Q: The target is a DUF1311 domain-containing protein from Acinetobacter: MTKLKNSLLSLCLIFVVETANAQNPVEPDLYSQCVDEIIQKQHLPSINNAVVEVCSEHARSLYEQQIVQLLDQIKTTGNPERYNKIMKSQRLWKQYVDQECQNAGDYIGSPMYGFCPMLEYQHRVEQLQEYIN

The starting nanobody, numbered sequentially along its chain, is: EVQLVESGGRLVRTGGSLRLSCAASGFTSNMFAMGWFRQAPGKEREVVAAIFRKSGRATHASFVKGRFTISRDNAKNTVYLQMNSLKPEDTAVYYCAAFTYNPRDPSGVDLYWGQGTQVTVSS

Folding the sequences together gives this model.
């Protein structure tokens, strides 16, 4: 009785710990880290639109690398039909991002030419991560 | 060794024009942008403009929009700042900078600086 009870409790604790760790990964905010490095490390008094665009493009390029890696992982670990459907959404997503972020730059202002695609790429990383199990 | 050499700073009249140059050498593939900062007497340094290595796209601080233009000559590894409609408020030391990332932590960013070139705008 006691031996079996302790064995079940141990399995439940292991399962809960593994599930919690798998469901709550922490990702650093690449844009915010860039801004903090520039503002704090270089002792700048404040952020301006040029710092926003520099850090947005840097973060966007790093998110692009993650997107490429996630798509490759989906390709190599999933079935071809699933991969093809996700790639269809990827092409549609890219067309949307390009047009919408051009609109944001044109109608809101120049920081949005960089900031808008950075946010969209960050969101796409999160979406693609949901396809990895 | 990374080196940045600015030139072109001088005294100009209000409403005048000036072009700054910055020649870069010794950079590795981890440089992602070059730009111009300025520091006026008794004030803190601020970003004026930047140009991205891969895309060639440029960004300008809103306080110089329409007046200053950053550009690049890829063959000479040189960036320029064309400054038009100059005002006394533009009087500052102008610094060229290179934006680099840390290879061990690409979210880490660091800057390399030139020695600066003085721009003085008189009434």
């Amino acid at each position: 009785m006691t031996k079996l009870k302790n064995s079940l409790l141990s399995l439940c604790l292991i399962f809960v710990v593994e599930t919690a760790n798998a469901q709550n990964p922490v990702e650093p905010d690449l844009y915010s880290q860039c801004v903090d490095e520039i503002i704090q490390k270089q002792h700048l008094p404040s952020i301006n639109n040029a710092v926003v665009e520099v850090c947005s493009e840097h973060a966007r390029s790093l998110y692009e690398q993650q997107i490429v890696q996630l798509l490759d992982q989906i390709k190599t670990t999933g079935n071809p039909e699933r991969y093809n459907k996700i790639m269809k959404s990827q092409r549609l997503w890219k067309q949307y991002v390009d047009q919408e972020c051009q609109n944001a730059g044109d109608y809101i202002g120049s920081p949005m030419y960089g900031f808008c695609p950075m946010l969209e790429y960050q969101h796409r990383v999160e979406q693609l991560q949901e396809y990895i199990n | 060794e990374v080196q940045l050499v600015e030139s072109g700073g001088r005294l100009v009249r209000t409403g005048g024009s000036l072009r700054l140059s910055c020649a870069a050498s010794g950079f590795t593939s981890n440089m992602f942008a070059m730009g111009w900062f300025r520091q006026a007497p008794g004030k803190e340094r601020e970003v004026v403009a930047a140009i991205f290595r891969k895309s060639g796209r440029a960004t300008h601080a809103s306080f110089v929009k329409g007046r200053f233009t950053i550009s690049r000559d890829n063959a000479k590894n040189t960036v320029y700042l064309q400054m038009n409609s100059l005002k006394p408020e533009d009087t500052a030391v102008y610094y060229c900078a290179a934006f680099t990332y840390n290879p061990r932590d690409p979210s880490g960013v660091d800057l390399y600086w030139g020695q600066g070139t003085q721009v003085t705008v008189s009434s």

A: All structures and changes in binding discussed here are predictions, not measurements.

Q: Does the binder mutation G108->K favour or disfavour binding?

A: It is predicted to favour binding, and this variant becomes the parent. The starting nanobody cannot be placed reliably on the target, whereas the variant docks with K108, in CDR3, forming a salt bridge to target E37. Both the added charge and the loss of a flexible glycine may help settle the loop.

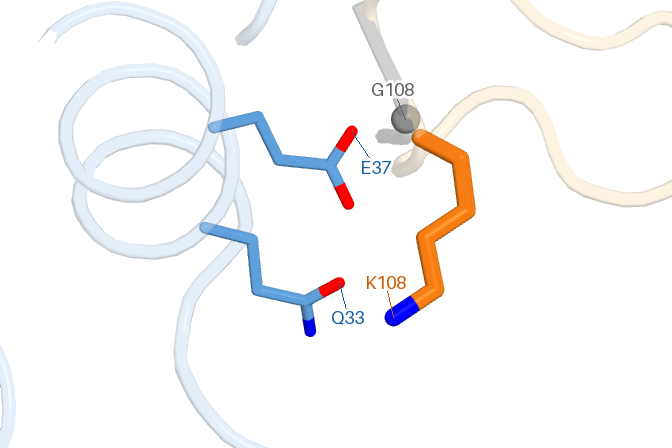
G108->K beside target Q33 and E37, with the old side chain gray, the new one orange and target residues blue. Here and below, any dashes link polar atoms that lie close in one sampled model; a bond that most other predictions lack is treated as absent in the text.

Q: Is R57->L a gain-of-affinity mutation?

A: No, predicted affinity falls, so the parent stays. R57 in CDR2 forms a salt bridge with target E53, which leucine cannot do, and the variant has no dependable binding mode. This acidic patch probably prefers a positive partner.

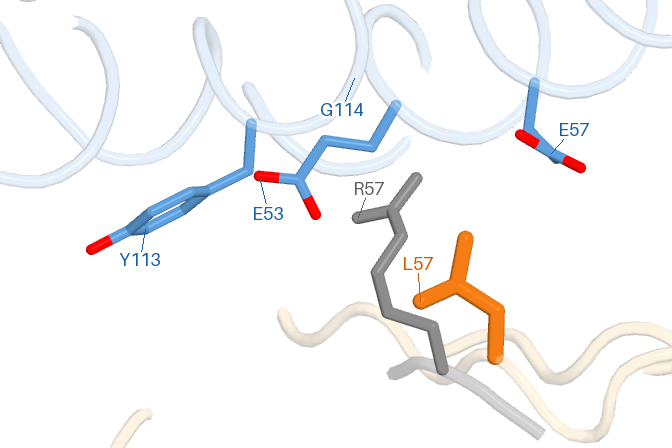
R57->L with target E53, E57, Y113 and G114.

Q: What does L111->P do to complex formation?

A: Complex formation is predicted to be strongly disfavoured, and the mutation is dropped. L111 in CDR3 rests against target I38 and Q42; with proline, the docking becomes uncertain. Proline restricts the backbone and lacks an amide hydrogen, so it may distort this end of the loop.

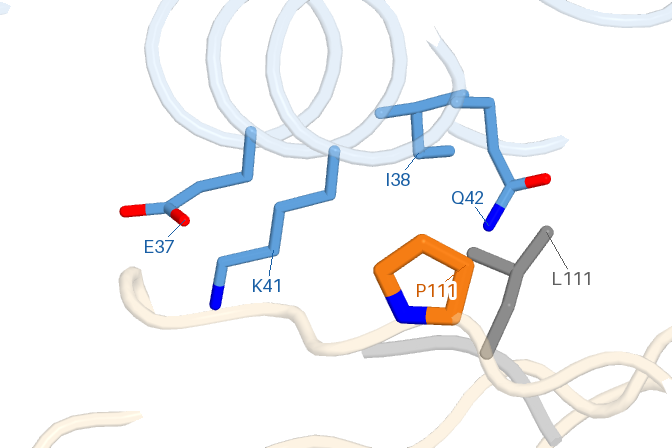
L111->P with target E37, I38, K41 and Q42.

Q: After K108->Y + V109->K, does the binder attach better than before?

A: No, it is expected to attach far less well, and neither mutation is kept. No convincing complex emerges. Tyrosine removes the charge that pairs with target E37, while lysine puts a charge where V109 meets the target's nonpolar C34 and I38. Either could be responsible.

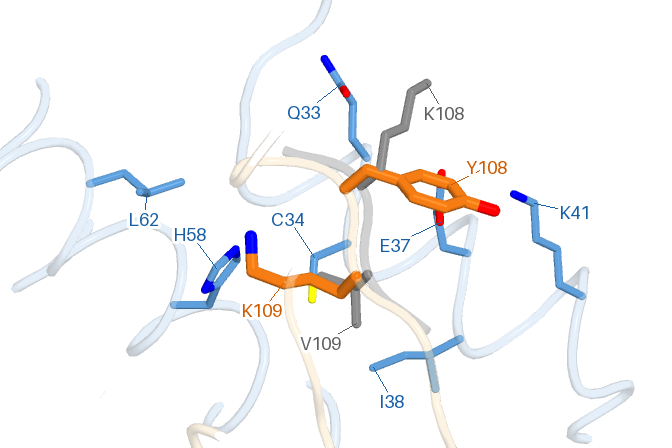
K108->Y + V109->K laid onto the parent's pose, near target C34, E37 and I38.

Q: Would S107->Q likely compromise the binder's hold?

A: Unlikely; the modelled hold stays about the same, and the parent is retained. S107 in CDR3 touches target Q33 and hydrogen-bonds to it. Glutamine loses the bond but lies against both Q33 and target L30, plausibly an even trade.

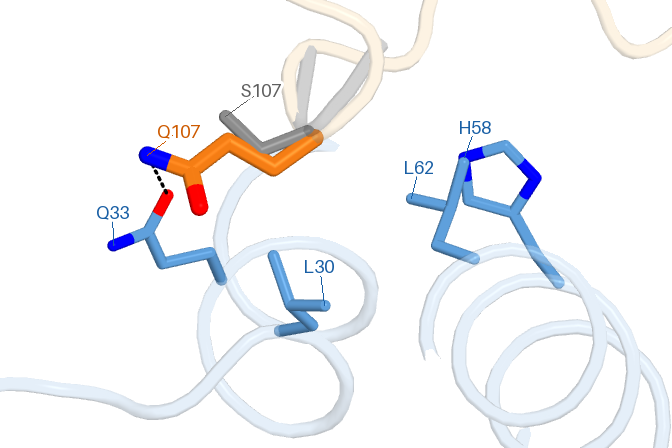
S107->Q with target L30, Q33, H58 and L62.

Q: Does Y101->L favour or disfavour binding?

A: It strongly disfavours binding in the prediction, so the parent stands. Y101 in CDR3 leans on target H58, and the leucine variant cannot be docked with confidence. Leucine may suit the local loop shape poorly, though the lost contact alone does not establish the cause.

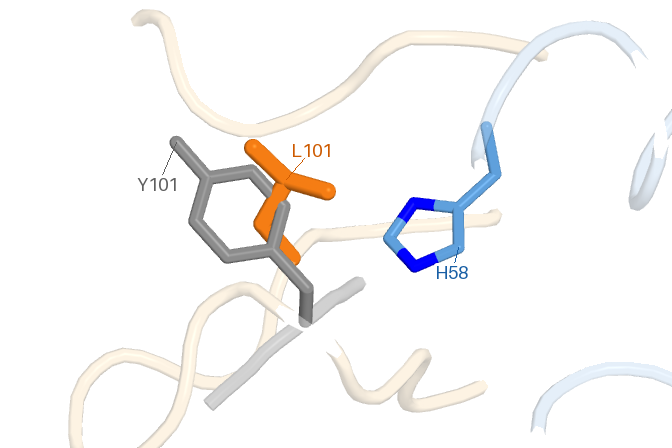
Y101->L beside target H58.

Q: Does F32->E + R57->A bring a gain in affinity?

A: No, computed affinity drops sharply, and the pair is discarded. In the parent, F32 in CDR1 covers target V54 and H58, and binder R57 pairs with target E53. The variant, whose placement is unresolved, puts a charge on a largely nonpolar contact and removes a salt bridge. Both look harmful, but their effects cannot be separated.

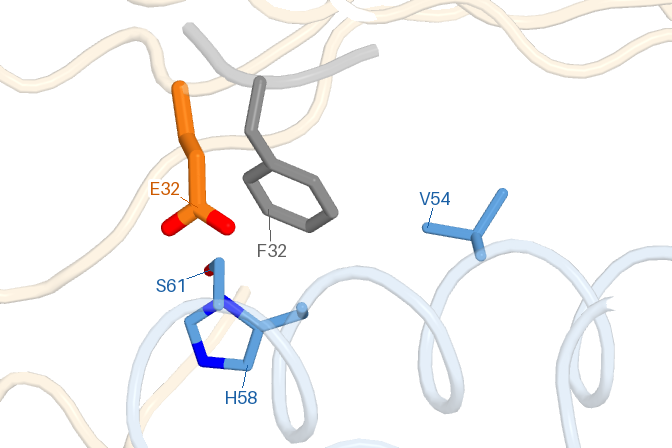
F32->E with target V54, H58 and S61.

Q: How does F52->I + S107->T affect complex formation?

A: Complex formation is predicted to be favoured, making this the new parent. I52 in CDR2 touches target E53, V54 and E57, as phenylalanine does. T107 keeps the hydrogen bond to target Q33 and, with its extra methyl group, also reaches target L30.

Binder A33, V47 and R57 gain packing against target V54, N48 and E53, respectively. Binder T59 loses its hydrogen bond to target E53, and binder P106 leaves target L62. Closer packing overall may explain the gain, but neither mutation can be credited alone.

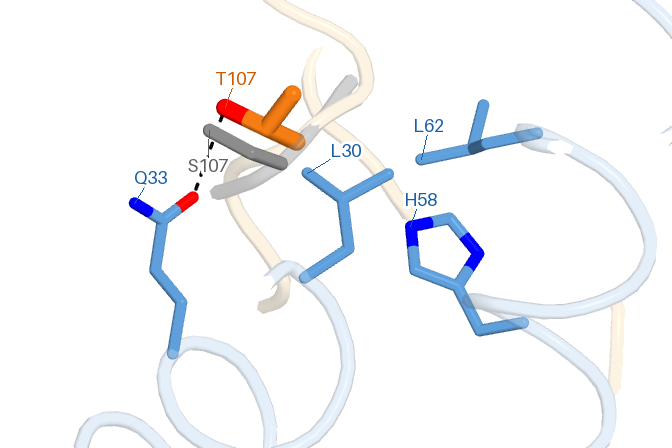
S107->T with target L30, Q33, H58 and L62.

Q: With F99->Y, does the binder attach better?

A: Yes, it is predicted to attach better, and Y99 is carried forward. Either ring at this CDR3 position sits against target I38 and V54. Binder A50 now meets the target's A50, while binder V47 loses a backbone hydrogen bond to target N48 and binder L111 loses contact with target I38. The added hydroxyl has no evident target partner, so the contacts leave the gain unexplained.

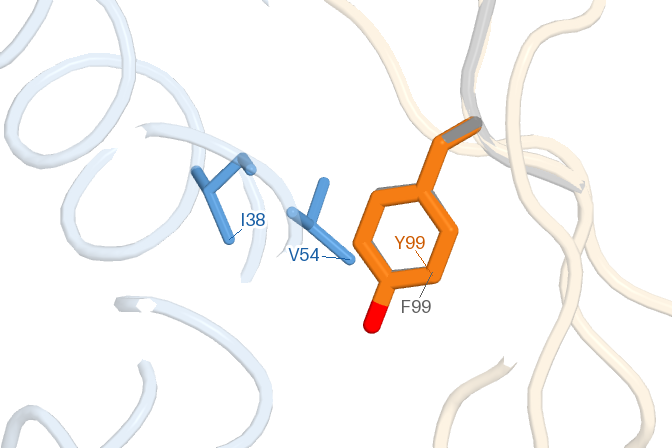
F99->Y with target I38 and V54.

Q: Is Y101->P + L111->V likely to compromise the hold?

A: No, the hold is expected to tighten, and this variant becomes the parent. P101 gives up tyrosine's contact with target H58 and has no stable partner, while V111 stays against target Q42. Binder T107 gains a backbone hydrogen bond to target H58, and binder T59 regains its bond to target E53.

Binder A33 and I52 both lose target V54, and K108 loses its salt bridge to target E37. Proline may fix CDR3 in a useful shape, though its effect is not isolated from valine's. Evidently a ring contact from position 101 is dispensable here.

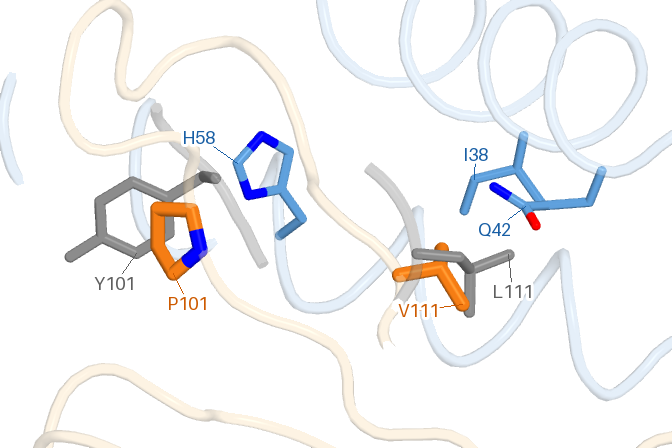
Y101->P + L111->V with target I38, Q42 and H58.

Q: Does V111->E favour or disfavour binding?

A: It is predicted to disfavour binding heavily, so valine stays. Glutamate still touches target Q42 and adds a hydrogen bond to it, and binder F37 and Y99 also engage Q42. However, binder F37 and V47 lose target L44, and binder T59 loses its bond to target E53. The new polar contacts may not repay the lost hydrophobic packing and the cost of partly burying a charge.

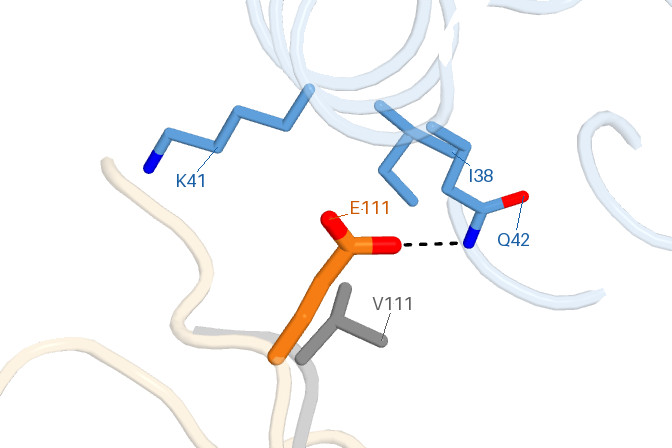
V111->E with target I38, K41 and Q42.

Q: Is Y99->I + T107->N a gain-of-affinity pair?

A: No, it reduces predicted affinity and is not kept. I99 retains target V54 but no longer reaches I38, while N107 preserves threonine's contacts with target L30 and H58. Binder I52 and V109 pick up target V54 and I38, respectively, but binder T59 loses its bond to target E53, and binder K54 approaches the like-charged target R60. The missing ring, lost bond or repulsion could each contribute.

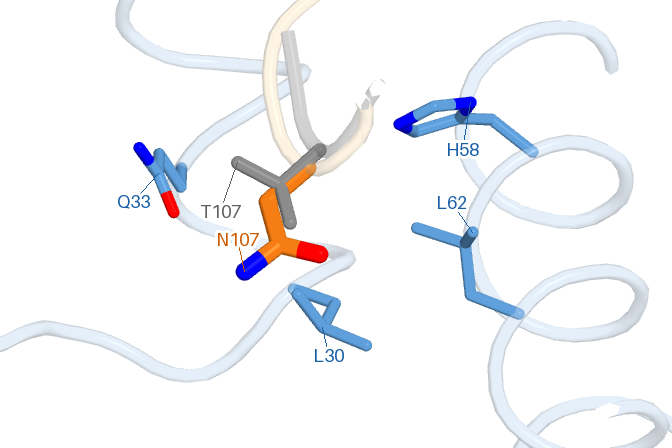
T107->N with target L30, Q33, H58 and L62.

Q: What is the outcome of T28->I for complex formation?

A: It is predicted to leave complex formation essentially unaffected, and the parent is unchanged. Neither residue at this CDR1 position makes lasting contact with the target, which probably explains the indifference.

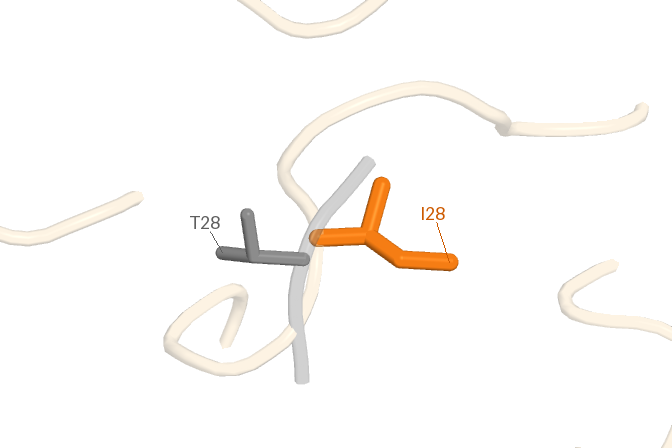
T28->I, with no target residue near enough to draw.

Q: After F32->A + Y99->F, does the binder attach better?

A: No, it is modelled as attaching far less well, and both mutations are dropped. The parent's F32 contacts target V54 and H58, and its Y99 contacts target I38 and V54; the variant has no reliable placement. Earlier parents dock with F99, so losing the ring at 32 is the likelier main cause, although that remains an inference.

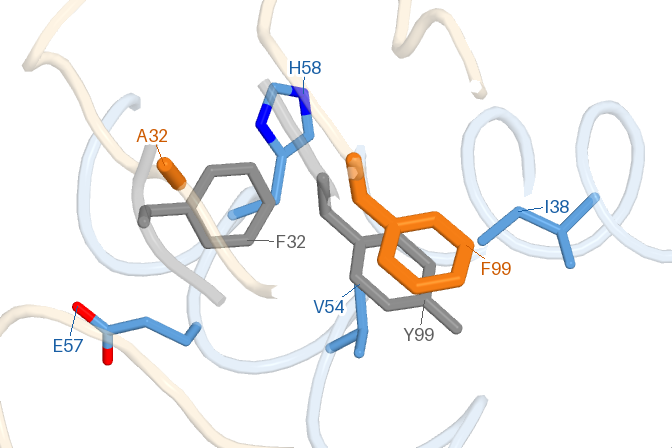
F32->A + Y99->F with target I38, V54, E57 and H58.

Q: Would T59->N likely compromise the hold?

A: Unlikely; the predicted hold tightens, and N59 joins the parent. T59 in CDR2 touches target N49 and A50 and hydrogen-bonds to E53. Asparagine lies against target N49 and E53 and bonds to both E53 and S110. Its amide offers separate donor and acceptor groups, which probably suits this polar patch. Binder R45 also gains contact with target L44, and binder R57 with target G114.

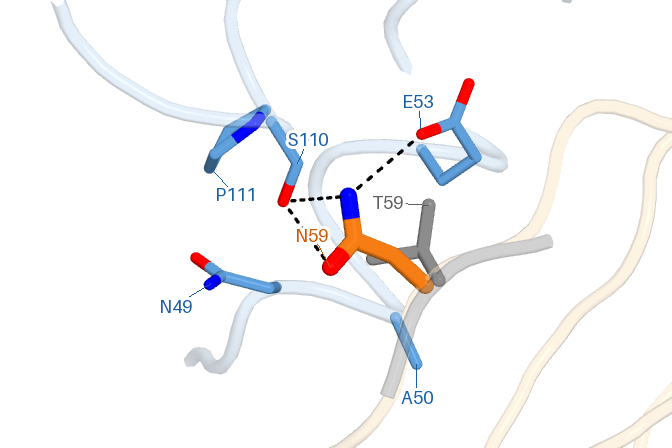
T59->N with target N49, A50, E53, S110 and P111.

Q: Does K108->R favour or disfavour binding?

A: It does neither appreciably in the prediction, so lysine stays. K108 rests against target E37. Arginine adds a salt bridge there, but also comes near the positive target K41, and binder V109 loses its backbone hydrogen bond to E37. These effects may cancel.

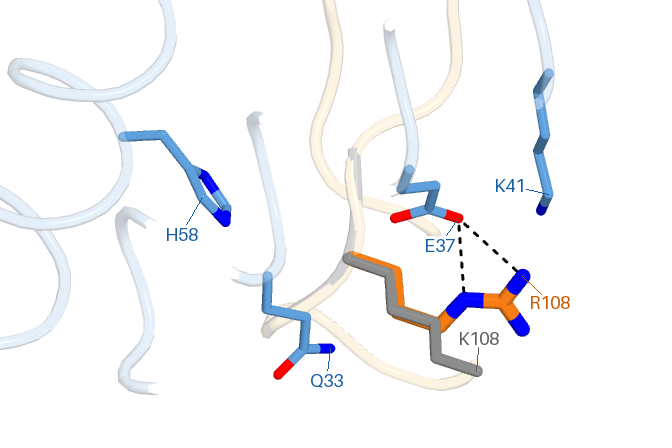
K108->R with target Q33, E37, K41 and H58.

Q: Which design comes out best overall?

A: The one carrying F52->I + T59->N + F99->Y + Y101->P + S107->T + G108->K + L111->V. It is predicted to bind far better than the start, with a confidently modelled interface. Its sequence is: EVQLVESGGRLVRTGGSLRLSCAASGFTSNMFAMGWFRQAPGKEREVVAAIIRKSGRANHASFVKGRFTISRDNAKNTVYLQMNSLKPEDTAVYYCAAYTPNPRDPTKVDVYWGQGTQVTVSS

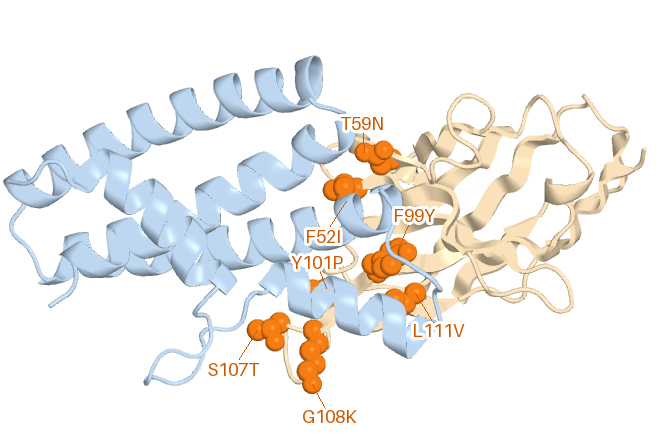
The final complex, with the target pale blue, the binder pale orange and side chains that differ from the start as orange spheres.

Q: What does this target want from a binder?

A: The predictions favour aromatic rings at binder positions 32 and 99, with tyrosine preferred at 99, covering target I38, V54 and H58. In CDR2, they favour arginine at 57 against target E53 and E57, and asparagine at 59 linking target E53 and S110, with binder I52 packed alongside.

In CDR3, they favour lysine or arginine at 108 beside target E37, even without a salt bridge. The best design also has threonine at 107 against target L30, H58 and L62, valine at 109 and 111, and proline at 101, though support for these comes largely from paired mutations. The binder's framework contributes too: F37, R45 and V47 surround target L44, and W113 hydrogen-bonds to target Q42.

The predictions argue against leucine at binder position 57 or 101, and proline or glutamate at 111. Pairs that remove the ring at 32, or move the charge from 108 to 109, also fare poorly. An extra hydrogen bond or salt bridge does not ensure better predicted binding when neighbouring contacts are lost.